# A minibinder for a cyanobacterial polymer-forming cytoskeletal protein

The target was a polymer-forming cytoskeletal protein from Cyanophyceae.

Target sequence: MFRRRQGEPNRFTYVGSGSHFQGDLKVDGSLRLDGAVFGEVMINGDVEIAADGAIEGPELSGHNIIIHGTVKARVVATGKLSLSRTARVEGDITATALDMEAGAFYVGHITTAQPQALPGTQPSLSLAGTQRVPPNGLGSKGSSF

Starting binder: PPPPIEIIRFKFDGVDVEIELADPNEPYGIRAERDDDGNRVVEVFDPKTGKPYENVTVTFRPQ

Nothing was measured in a laboratory, and every structure and outcome here is a computed prediction.

## Strand 3 and the nonpolar contacts

In trial 1, the binder with E18S+A32S was predicted to bind less avidly than the baseline, the best design so far. On binder strand 3, A32 had rested against target M100. Serine kept the backbone hydrogen bonds to target G103 and A104 but lost that contact, perhaps because a hydroxyl suits methionine poorly. Binder position 18 also lost its faint contact with target Q116 and L118.

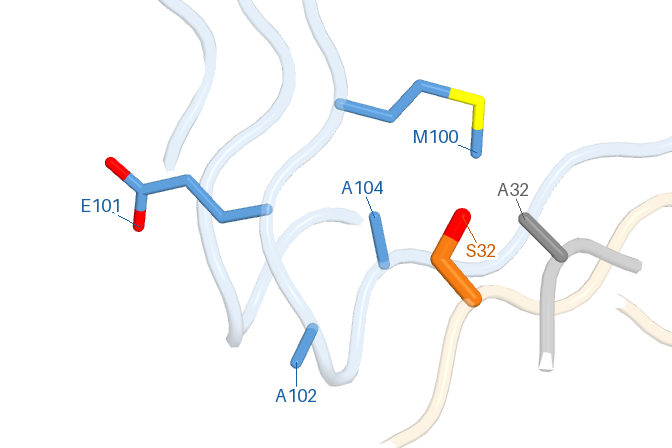
A32S near target M100, E101, A102 and A104, with the old side chain gray, the new one orange and the target blue. Each close-up shows one of several predicted models, with close polar atoms joined by dashes; some don't hold up in repeat predictions, and the text doesn't count them.

With E26D+I30R, in trial 2, predicted binding weakened sharply, and no reliable complex emerged. Binder loop residue E26 had only grazed target H109, whereas I30 on strand 3 had lain against target M100 and Y106 and paired with the Y106 backbone. Placing a charge in that nonpolar site was the likelier problem.

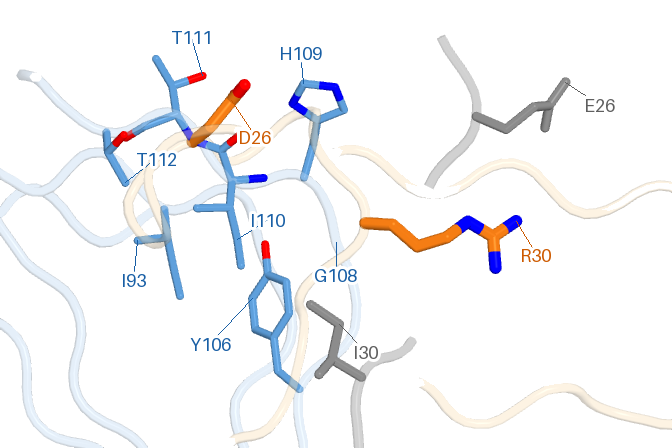
I30R and E26D laid onto the earlier pose, near target Y106, G108, H109 and I110.

With Y28S+T59A in place, the trial 3 binder fell far below the baseline in predicted binding and could not be placed with confidence. Binder T59 had no lasting target contact. Y28, on strand 3, had paired with the backbone of target G108, covered H109 and I110, and hydrogen bonded to the I110 backbone. Serine probably lacked the surface and reach to replace it.

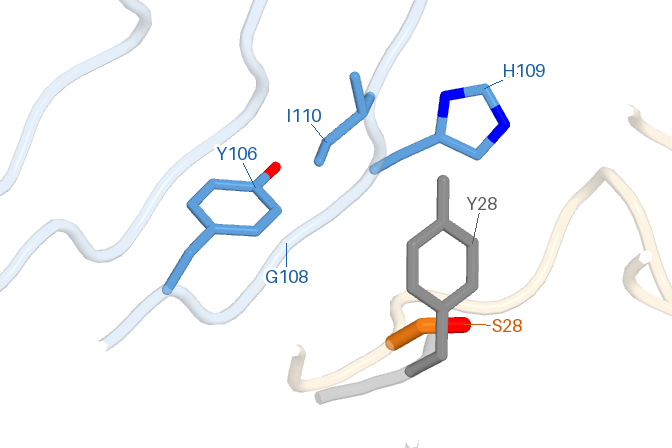
Y28S beside target Y106, G108, H109 and I110.

Introducing F10Y+V56P in trial 4 weakened predicted binding and left the pose uncertain. F10, on binder strand 1, had nestled against target L98 and M100, where an added hydroxyl might be unwelcome. Binder V56 had merely brushed target L125 and S126, but proline lacks a backbone NH and could have disturbed strand 5.

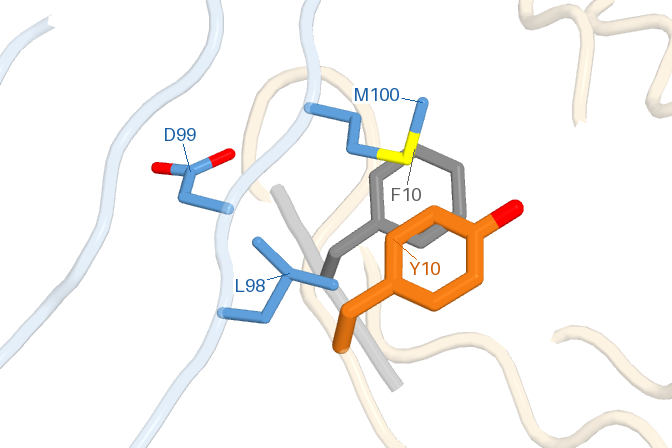
F10Y beside target L98, D99 and M100.

After I30F+F60N, in trial 5, the complex was expected to form far less readily, and its geometry was unresolved. Phenylalanine kept binder position 30 nonpolar but, like arginine, may have been too large for the space by target M100 and Y106. The variant also replaced binder F60, which had lain against target Q131.

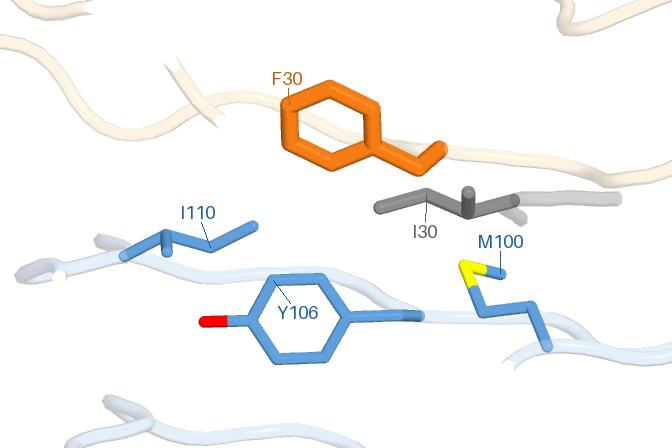
I30F among target M100, Y106 and I110.

The trial 6 binder, with Y28I+P47V, was predicted to bind far less avidly than the baseline and had no dependable pose. Isoleucine offered neither ring nor hydroxyl to target H109 and I110. Valine removed the binder loop proline that had met target V107, so either substitution could have contributed.

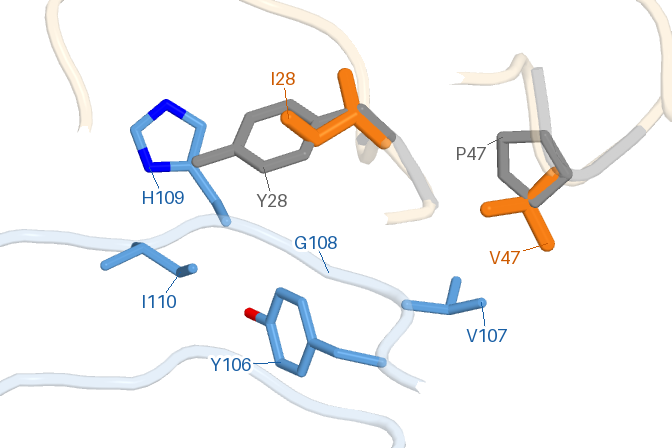
Y28I and P47V laid onto the earlier pose, along target Y106 to I110.

## Strand 1 and the margins of the interface

With R34K+V42L, in trial 7, predicted binding held steady. On binder strand 3, K34 settled against target A102, which arginine had only skimmed, while position 42 remained without steady contact. As the pose shifted, binder D13 gained contact with target E101 and a hydrogen bond to the A102 backbone, but the baseline was retained.

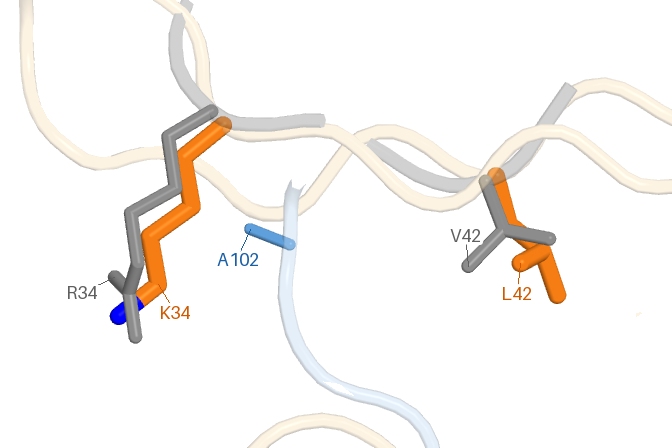
R34K and V42L, with target A102.

With F10W+K11R in place, the trial 8 binder matched the baseline in predicted binding and was not kept. Binder W10 still met target L98 and M100, suggesting room for a larger ring. Binder R11 preserved the backbone pairing with those residues and added contact with target D99, a plausible partner for its positive charge.

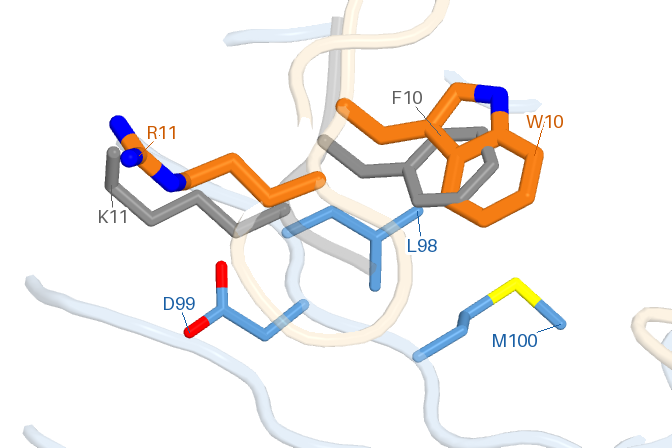
K11R and F10W along target L98, D99 and M100.

Introducing R9H+R40H in trial 9 weakened predicted binding. On binder strand 1, R9 had lain along target Q116 and hydrogen bonded to its backbone. The shorter histidine only brushed target T112 and Q114, so lost reach was a plausible cause. Binder position 40 had no steady contact before or after.

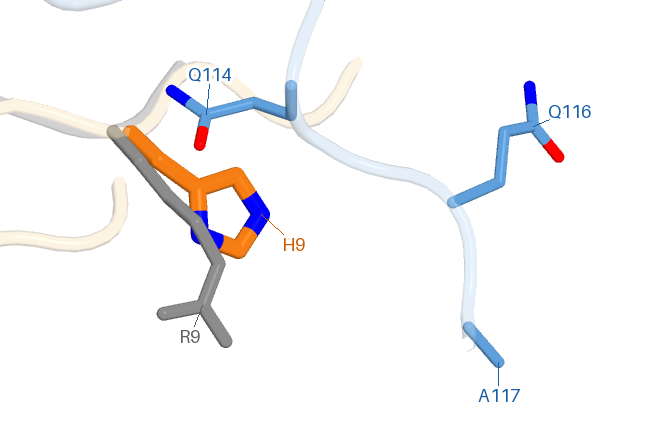
R9H near target Q114, Q116 and A117.

After E33F+E54Y, in trial 10, the complex was expected to form less readily, with no trustworthy pose. Binder E33 had been at the fringe of target A102 and G103, and loop residue E54 had no steady partner. The contacts did not explain the loss.

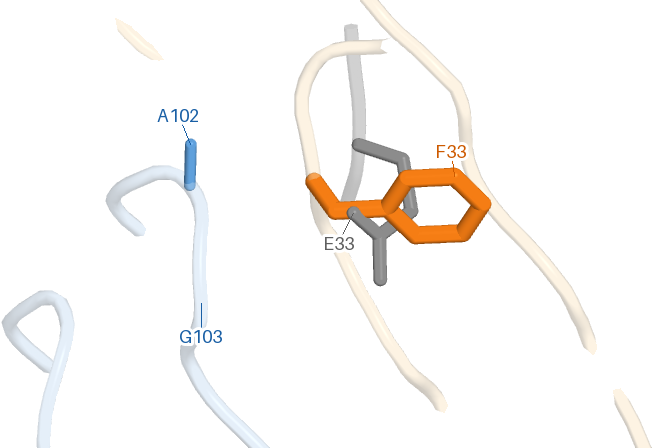
E33F near target A102 and G103.

The trial 11 binder, with Y28F+F45M, was predicted to bind far less avidly than the baseline, and its placement was uncertain. Phenylalanine kept the ring at binder position 28 but lacked the hydroxyl to bond with the target I110 backbone. On binder strand 4, methionine replaced a ring that had covered target F105 and V107. Either loss might have mattered.

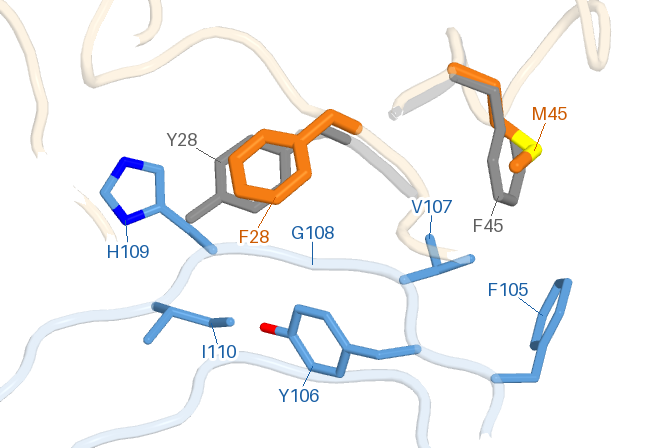
Y28F and F45M laid onto the earlier pose, along target F105 to I110.

With R34V+E54G, in trial 12, predicted binding weakened. Binder V34 rested on target A102, as lysine had, and position 54 stayed clear of the target. The pose shifted, but the contacts offered no clear reason for the decline.

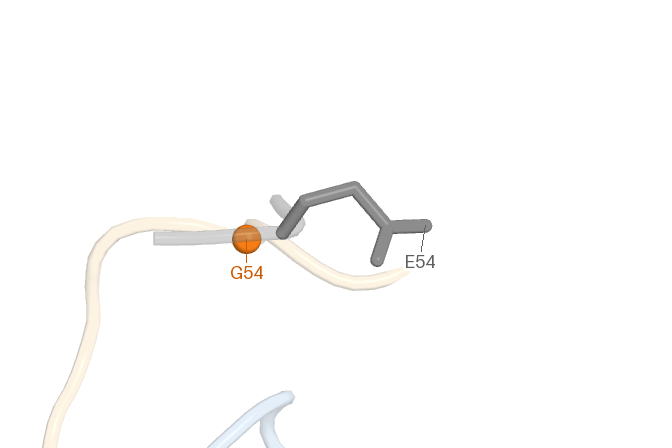
E54G, with no target residue close enough to be drawn.

## Around target M100 to F105

With P1G+A32P in place, the trial 13 binder far outperformed the baseline in predicted binding and replaced it. Binder position 1 had no steady contact in either form. In a shifted pose, binder P32 gave up the backbone hydrogen bond to target A104, kept the one to G103, and fitted against both M100 and A104.

Proline is nonpolar and restricts the backbone, so it may have held the strand in a fitting shape. This reading agreed with serine's loss of the M100 contact, although A32P was never tested alone.

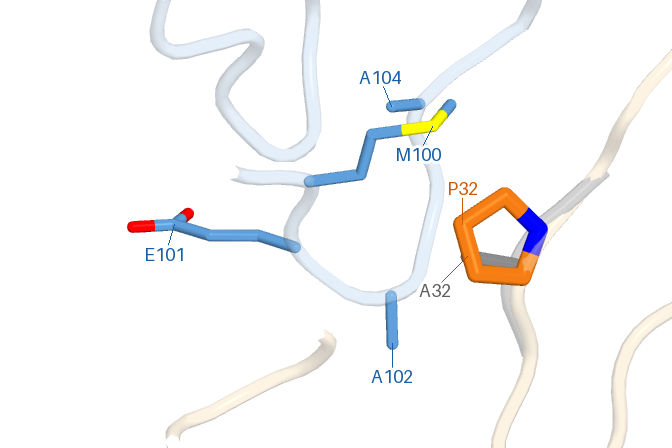
A32P near target M100, E101, A102 and A104, with the old binder laid onto the new pose.

Introducing K11R+F12H in trial 14 left predicted binding about the same, and the baseline stood. Binder R11 again reached target D99. Next to it on strand 1, the smaller H12 kept phenylalanine's contact with target A102 but lost E101. Binder D13 picked up E101 and a hydrogen bond to the A102 backbone, so gains and losses may have cancelled.

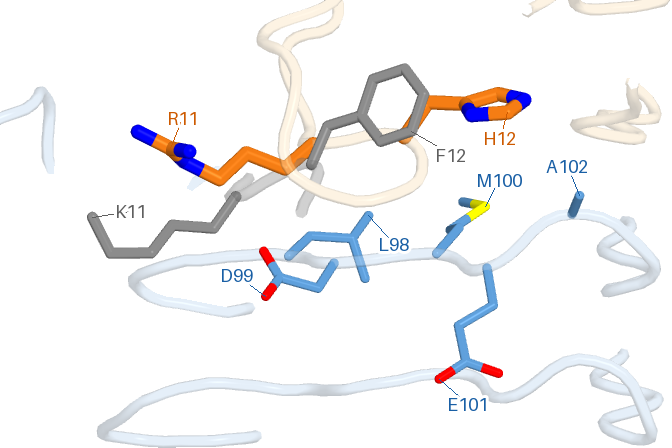
K11R and F12H along target L98 to A102.

After K11R+F45K, in trial 15, the complex was expected to form far less readily and could not be modelled reliably. Because K11R had been tolerated in other pairings, suspicion fell on F45K. Like methionine, lysine removed the binder's ring from the nonpolar surface of target F105 and V107, and it also brought a charge.

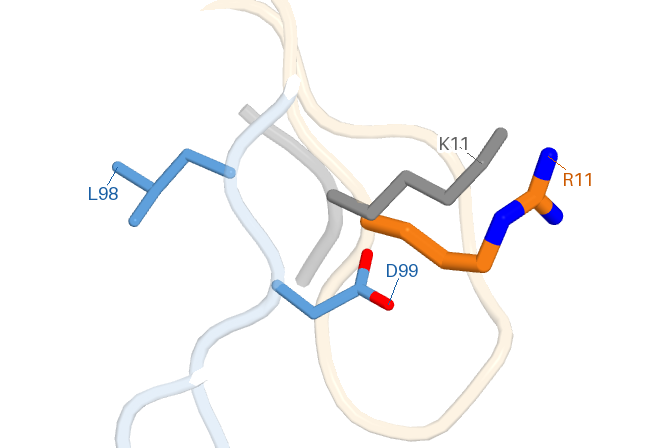
K11R beside target L98 and D99.

The trial 16 binder, with F12W+R31P, was predicted to bind far less avidly than the baseline and lacked a credible pose. Tryptophan may have crowded target E101 and A102, where binder F12 had sat. R31P removed the side chain that had met target F105 and put a second proline beside binder P32, possibly distorting strand 3.

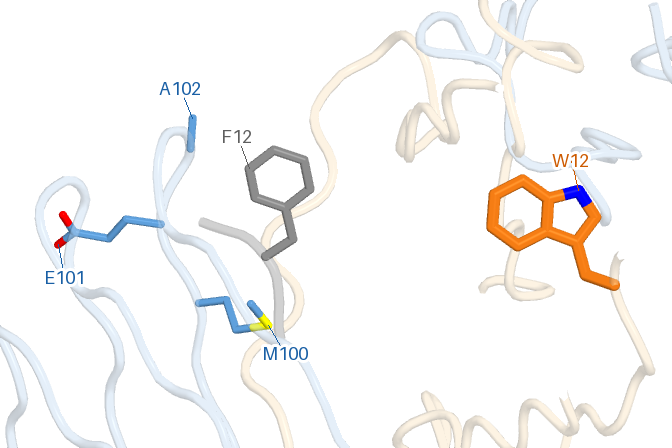
F12W laid onto the earlier pose, near target M100, E101 and A102.

## The flanks of the paired strands

With Y28R+T57F, in trial 17, predicted binding weakened sharply. Binder R28 kept the backbone pairing with target G108 but lost tyrosine's packing on G108, H109 and I110 and its hydrogen bond to I110. Binder position 57 had no steady contact before or after. A new hydrogen bond from the binder N25 backbone to target H109 evidently did not compensate.

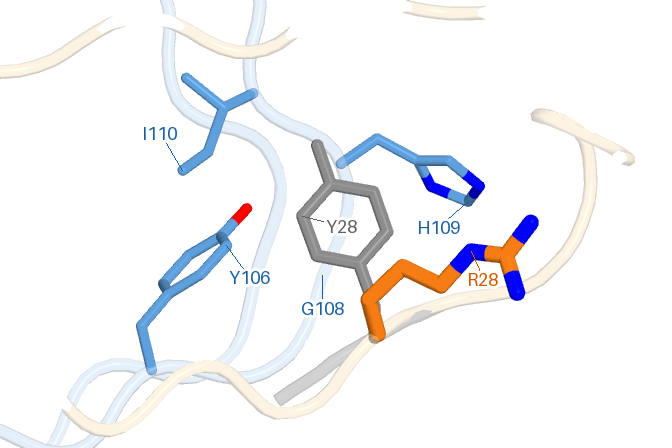
Y28R beside target Y106, G108, H109 and I110.

With E18D+E54G in place, the trial 18 binder matched the baseline in predicted binding and was set aside. Neither binder position held a steady target contact before or after. The tolerance of E54G here hinted that R34V had caused the decline in trial 12, though the baselines differed.

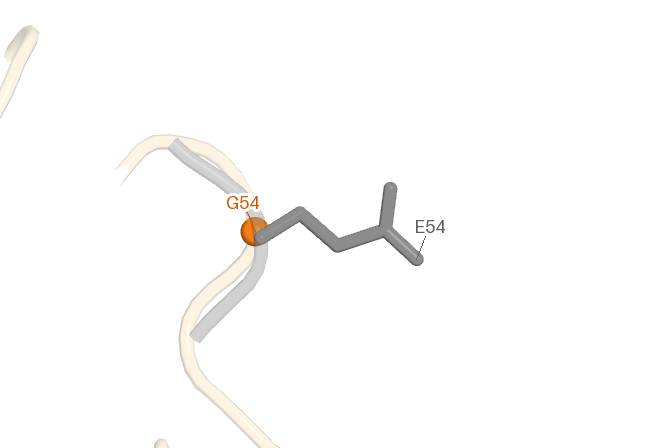
E54G, with the old binder laid onto the new pose and no target residue near enough to be drawn.

Introducing K11R+D13E in trial 19 improved predicted binding, and both substitutions were kept. Binder R11 retained its backbone pairing and added contact with target D99. In the loop after strand 1, binder E13 still paired with target M100, while also meeting E101 and hydrogen bonding to the A102 backbone.

Glutamate's extra length may have made these contacts easier to form. However, aspartate had made them in trials 7 and 14 without a net gain, so contacts alone did not explain the improvement.

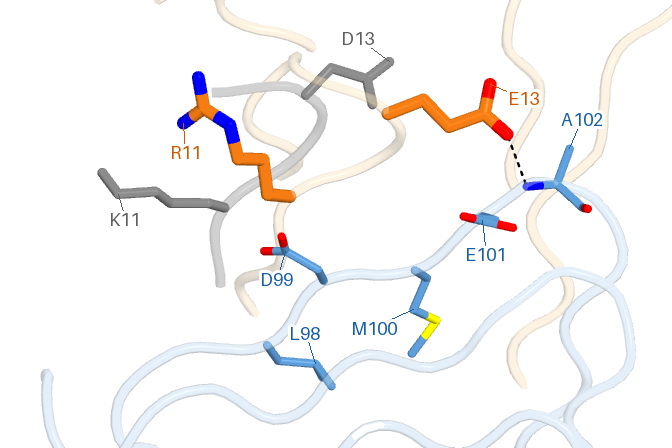
K11R and D13E along target L98 to A102.

## The interface as a whole

The best design carried P1G+K11R+D13E+A32P. It was predicted to bind far better than the starting binder, through a confidently modelled interface.

Final binder: GPPPIEIIRFRFEGVDVEIELADPNEPYGIRPERDDDGNRVVEVFDPKTGKPYENVTVTFRPQ

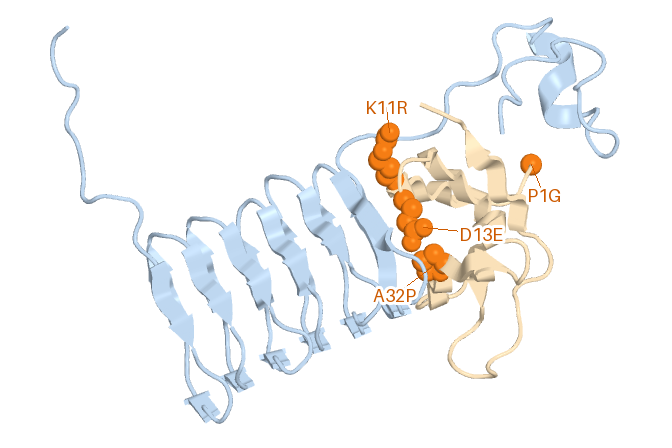
The final complex, with the target pale blue, the binder pale orange and the changed side chains as orange spheres.

The predictions favored a binder that paired its backbone with two target segments: positions 11 and 13 with target L98 and M100, and positions 28, 30 and 32 with target G108, Y106 and G103. Since all substitutions came in pairs, the side-chain preferences remained inferences.

Those preferences were for a nonpolar core, with binder I30 and P32 against target M100, phenylalanine or tryptophan at binder position 10 over target L98 and M100, and binder F45 over target F105 and V107. Binder position 28 appeared to need tyrosine, whose ring covered target H109 and I110 while its hydroxyl could reach the backbone. Long polar side chains suited the rim, with binder R9 at target Q116, and binder R11 and E13 together along target D99 to A102.

The predictions argued against replacing binder Y28 or F45, putting a charged or bulky residue at position 30, or placing serine at 32. Proline was favored at binder position 32, but variants carrying it at 31 or 56, within strands, fared worse.